The binder covered a patch of strands and neighbouring loops on the lipoyl-binding domain of the bovine dihydrolipoyllysine-residue acetyltransferase component of the pyruvate dehydrogenase complex. All structures and binding changes were computed from modelled interfaces rather than measured.

Target sequence: HMQVLLPALSPTMTMGTVQRWEKKVGEKLNEGDLLAEIETDKATIGFEVQEEGYLAKILIPEGTRDVPLGTPLCIIV

Starting minibinder, 93 residues: SSVKDELYDLLDEMEEAVEEGDNEKFEKYARQFALKHLRAELGPGHPEIDPKAEAFVNQLMGYMRSKDRAKRIRILKIRIRNLRKIVEAMEDR

Computed backbone of the complex, before any changes:
């Protein structure tokens, strides 16, 4: 399994809020699918799947504010 | 005429490069976008500009070098669409 970390979605981004998960635990993840919507101080940005697999666990629930870059968001198997 | 107009132009060039599969063109314009955006937000000469621009560009080039053309285009066009939202939210005074 692997952890998916929050990356820099824009040049100035330092943290984000996980506004919404677009996938449910158990769901198949295809590379490039929208995984979550991340709210920054400027805009809400779609975060896409980078590794195929299945969403095994959500580590950061919807509505969690001020999540730093590099924070594990979920686990994929 | 504005910083925002120039940023939109750079995003247009990046999107064209994605569609063409032109890695060199994409990297060039992505770097110009990151530098201009960071300079506008942090002020020229800010010490974080260069390292943040490099980190941002390197992240995008990981997608640009993907062997799966359809996936590359899909992912990077989504990322560019989101960057247009970032530019739209900038102050243009």
């Amino acid at each position: 399994h692997m952890q998916v970390l929050l990356p820099a979605l824009s040049p100035t981004m330092t943290m984000g809020t996980v506004q919404r998960w677009e996938k449910k635990v158990g769901e198949k993840l295809n590379e490039g699918d929208l995984l979550a919507e991340i709210e920054t101080d400027k805009a809400t940005i779609g975060f896409e799947v980078q590794e195929e697999g299945y969403l095994a666990k959500i580590l950061i629930p919807e509505g969690t504010r001020d999540v730093p870059l590099g924070t594990p968001l979920c686990i994929i198997v | 005429s504005s910083v925002k107009d120039e940023l939109y132009d750079l995003l247009d060039e990046m999107e064209e490069a994605v569609e063409e599969g032109d890695n060199e063109k994409f990297e060039k314009y992505a770097r110009q976008f990151a530098l201009k955006h960071l300079r506008a937000e942090l002020g020229p000469g800010h010490p974080e500009i260069d390292p943040k621009a490099e980190a941002f560009v390197n992240q995008l080039m990981g997608y640009m070098r993907s062997k799966d053309r359809a996936k590359r285009i899909r992912i990077l066009k989504i990322r560019i669409r989101n960057l247009r939202k970032i530019v739209e939210a900038m102050e243009d005074r």

In the starting design, binder helix 2 gathered Phe33, Ala34, His37 and Leu38 around target Pro11, while its Glu41 formed a salt bridge with target Lys42. Binder Phe56, on helix 3, lay against target Ser10 and Pro11. On helix 4, Asn82, Leu83 and Ile86 together covered target Ser10 and Ile45. Each mutant was compared with the parent sequence, meaning the best design up to that point.

## Mutant 1: I78F

The I78F form of the binder was predicted to grip the target about as tightly as the parent sequence. Ile78, on helix 4, had no consistent partner, whereas the phenylalanine reached target Leu34, Gly46 and Glu48. Binder Asp68 also came near target Glu31, and repulsion between these acids may have offset the added packing. The replacement was not kept.

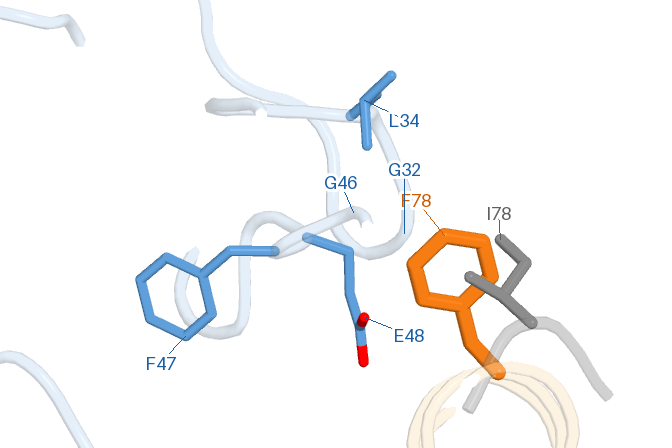
I78F near target Leu34, Gly46 and Glu48, with the old side chain in gray, the new one in orange and target residues in blue. In every panel, a dashed line is a polar contact in that particular model; only those that persist from model to model count as bonds in the text.

## Mutant 2: L83H

The L83H variant was predicted to lose a great deal of affinity and was dropped. Leu83, on helix 4, had rested against target Ser10. The histidine instead met target Leu9 and hydrogen-bonded to its backbone. Binder Glu41 also approached the like-charged target Asp41. That repulsion, or the cost of burying a polar ring in place of leucine, may have outweighed the new contacts.

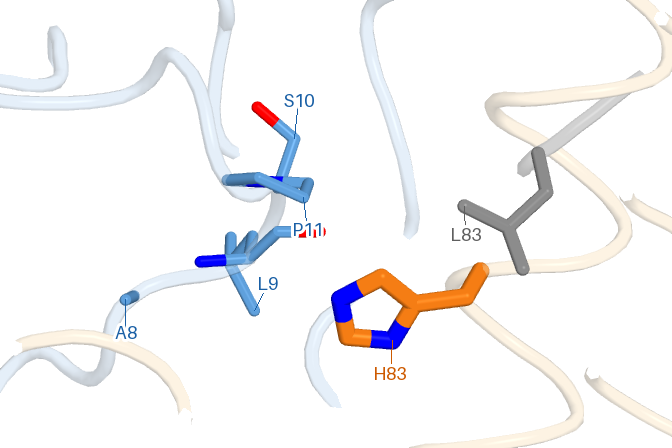
L83H with target Ala8, Leu9, Ser10 and Pro11.

## Mutant 3: K52R

For K52R, the finding was that predicted binding held steady. Lys52, on helix 3, only grazed target Pro11 and Thr14, and the arginine grazed Pro11 alone, preserving the charge at the edge of the interface. A new hydrogen bond from binder His37 to target Thr12 brought no evident benefit, and lysine stayed.

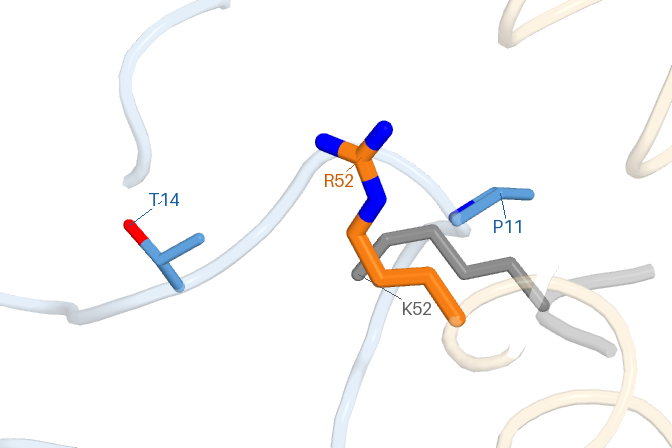
K52R beside target Pro11 and Thr14.

## Mutant 4: A89W

Modelling suggested that, upon A89W, the binder probably lost affinity. Ala89, on helix 4, had made marginal contact with target Lys42. The tryptophan lay against target Ala43, and binder Lys85 gained a salt bridge with target Glu48. These gains did not explain a loss, although the bulky ring may have disturbed the fit. Alanine was retained.

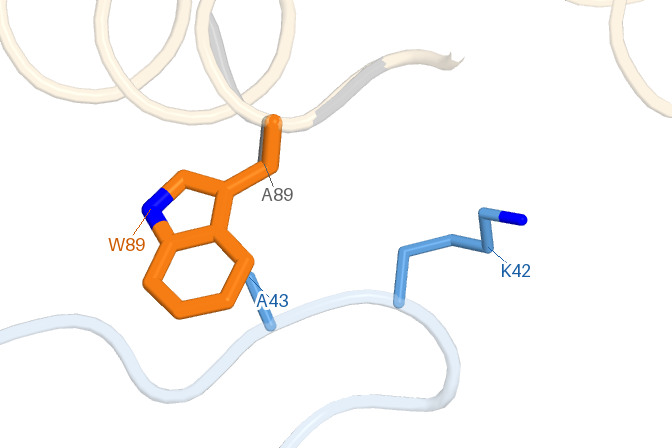
A89W near target Lys42 and Ala43, with the old binder superimposed on the new pose.

## Mutant 5: R79Q

With R79Q, the binder was expected to bind about as tightly as before. Arg79, on helix 4, had no lasting contact with the target, and the glutamine merely brushed target Leu9 and Gln50. Neither side chain appeared to contribute much, and the parent sequence was unchanged.

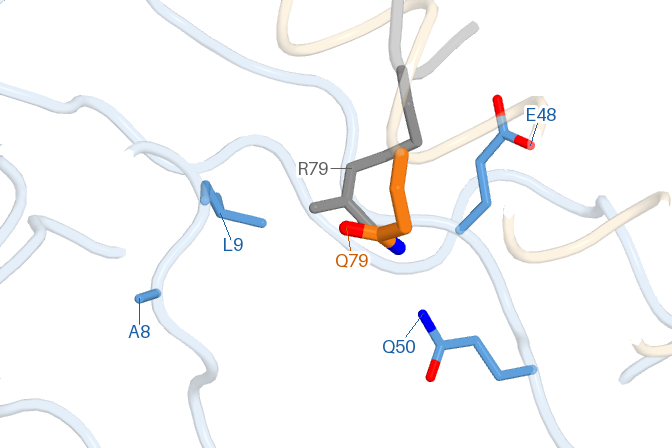
R79Q with target Ala8, Leu9, Glu48 and Gln50.

## Mutant 6: I75V

In the model, the I75V variant looked like a probably weaker binder than the parent sequence, and it was set aside. Ile75, on helix 4, had no regular partner, while the smaller valine met target Gly32. Binder His37 and Ser66 gained hydrogen bonds to target Thr12 and Glu31, respectively. The contacts left the apparent decline unexplained.

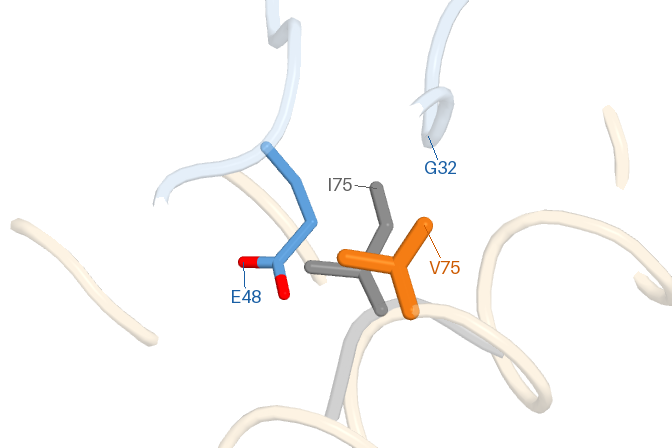
I75V near target Gly32 and Glu48.

## Mutant 7: R79H

The R79H form was predicted to grip the target more tightly. Where the arginine had found no stable partner, the histidine hydrogen-bonded to target Gln50. Its compact ring may have presented a polar group more precisely than the flexible arginine or glutamine could. R79H entered the parent sequence.

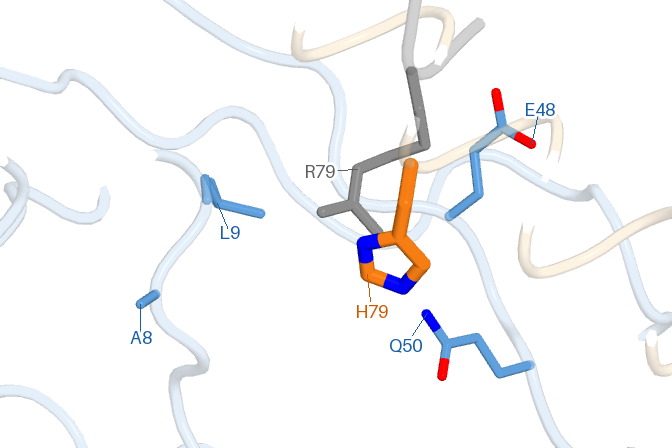
R79H with target Ala8, Leu9, Glu48 and Gln50.

## Mutant 8: Q59W

The Q59W variant was predicted to keep roughly the affinity of the parent sequence. Gln59, on helix 3, lay against target Pro7 and Ala8 and hydrogen-bonded to the Ala8 backbone. Tryptophan extended the packing to target Leu69 and Gly70 but gave up that bond, and binder Leu83 lost contact with target Ser10. The gains and losses plausibly cancelled, and glutamine stayed.

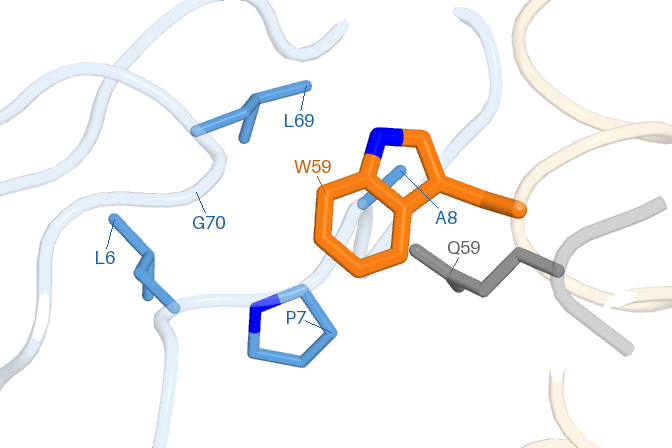
Q59W among target Pro7, Ala8, Leu69 and Gly70.

## Mutant 9: I78F

For I78F, now alongside binder His79, the finding was that predicted binding improved slightly. Ile78 had touched only target Glu48 in this background, whereas the aromatic ring also reached the hydrophobic target residues Leu9 and Phe47. Loss of the hydrogen bond from His79 to target Gln50 perhaps limited the gain. The ring's partners differed from those in mutant 1, suggesting that its value depended on its surroundings. I78F was carried forward.

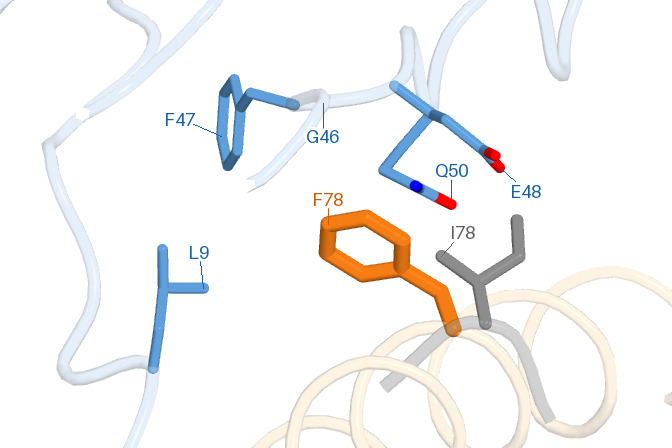
I78F with target Leu9, Phe47, Glu48 and Gln50.

## Mutant 10: R74K

Modelling suggested that, upon R74K, the binder lost affinity. Arg74, on helix 4, had lain against target Glu31, formed a salt bridge with it and hydrogen-bonded to the backbone of target Gln50. Lysine kept the charge but scarcely reached Glu31, and binder His79 lost contact with target Pro7. Arginine's length and branched head were probably needed to engage both partners, and it was retained.

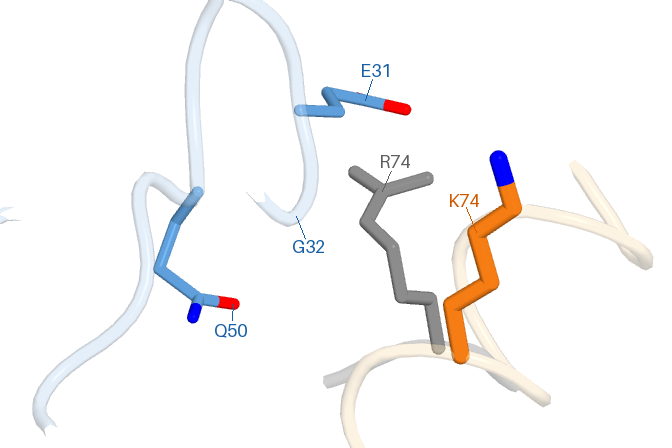
R74K near target Glu31, Gly32 and Gln50.

## Mutant 11: F78S

With F78S, the binder was expected to bind about as tightly as the parent sequence. Serine exchanged the ring's packing against target Leu9, Phe47 and Glu48 for a hydrogen bond to Glu48, and binder His79 regained its bond to target Gln50. Polar contacts apparently compensated for the lost hydrophobic ones. Phenylalanine remained in place.

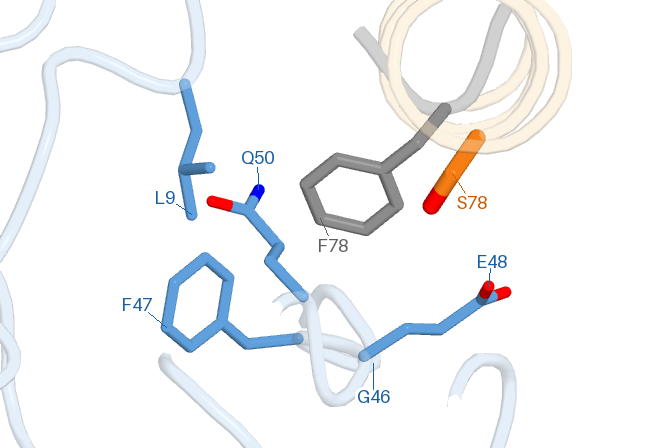
F78S with target Leu9, Phe47, Glu48 and Gln50.

## Mutant 12: N82V

In the model, the N82V variant looked like a far better binder than the parent sequence. Asn82, on helix 4, had touched target Ile45, while valine contacted both Ile45 and target Leu9. Binder Lys85 also gained contact with target Ala43. A nonpolar side chain likely suited this aliphatic surface better than an amide, which is costly to bury without hydrogen-bond partners. N82V was adopted.

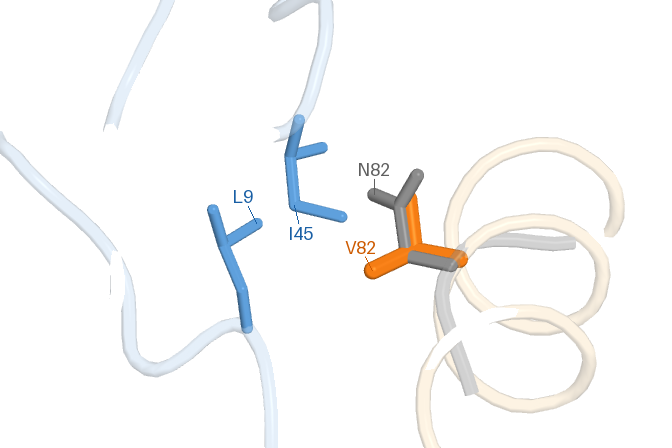
N82V beside target Leu9 and Ile45.

## Mutant 13: I75V

The I75V form of the updated binder was predicted to grip the target about as tightly as the parent sequence. Isoleucine and valine both rested against target Gln50, so the extra methyl group seemed dispensable here, in contrast to the probable loss in mutant 6. Isoleucine was kept.

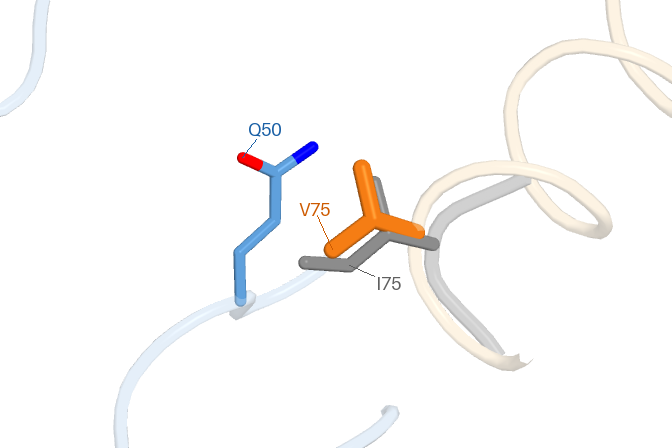
I75V next to target Gln50.

## Mutant 14: K52R

The K52R variant was predicted to lose affinity in this background and was rejected. As in mutant 3, both side chains only skimmed the target loop around Pro11, which offered no local explanation. Farther away, binder Val82 lost contact with target Leu9, and binder Lys85 with target Ile45, so the cost may have arisen indirectly along helix 4.

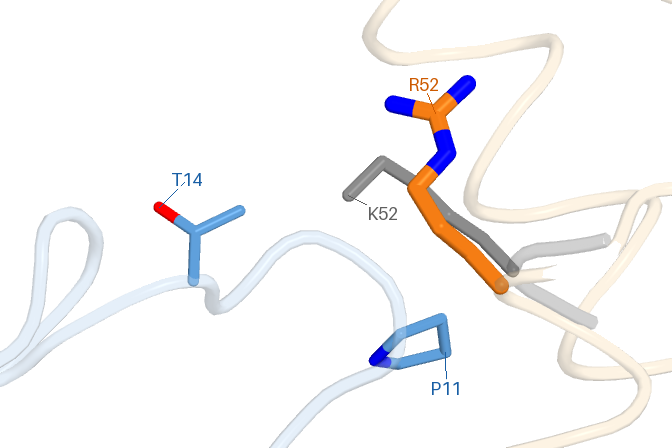
K52R near target Pro11 and Thr14.

## The final design and the target's preferences

The best design was mutant 12, carrying I78F/R79H/N82V. It was predicted to bind far better than the starting design, and its interface was modelled with confidence.

Final sequence: SSVKDELYDLLDEMEEAVEEGDNEKFEKYARQFALKHLRAELGPGHPEIDPKAEAFVNQLMGYMRSKDRAKRIRILKFHIRVLRKIVEAMEDR

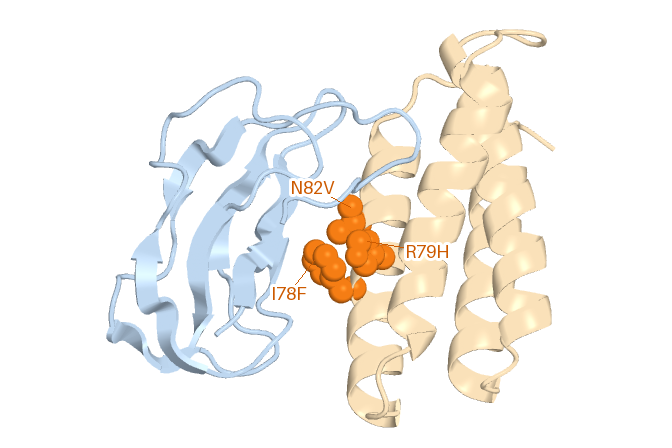
The final complex, with the target in pale blue, the binder in pale orange and the side chains of I78F/R79H/N82V as orange spheres.

The predictions favored a binder that covered target Leu9 and Ile45 with a small hydrophobic side chain, valine, at position 82. Nearby on the binder, they favored leucine at 83, histidine at 79 and arginine at 74, opposite target Glu31. Position 78 accepted either aromatic packing or a small hydrogen-bonding group. The final interface also included binder Phe33, Ala34, His37, Leu38 and Phe56 around target Pro11, and salt bridges from binder Glu41, Lys71 and Arg81 to target Lys42, Glu51 and Glu48, respectively, although none of these positions was varied.

The predictions disfavored histidine at binder position 83, lysine at 74 and probably tryptophan at 89. Arginine at 52 and valine at 75 were neutral at best, with effects that depended on the rest of the sequence.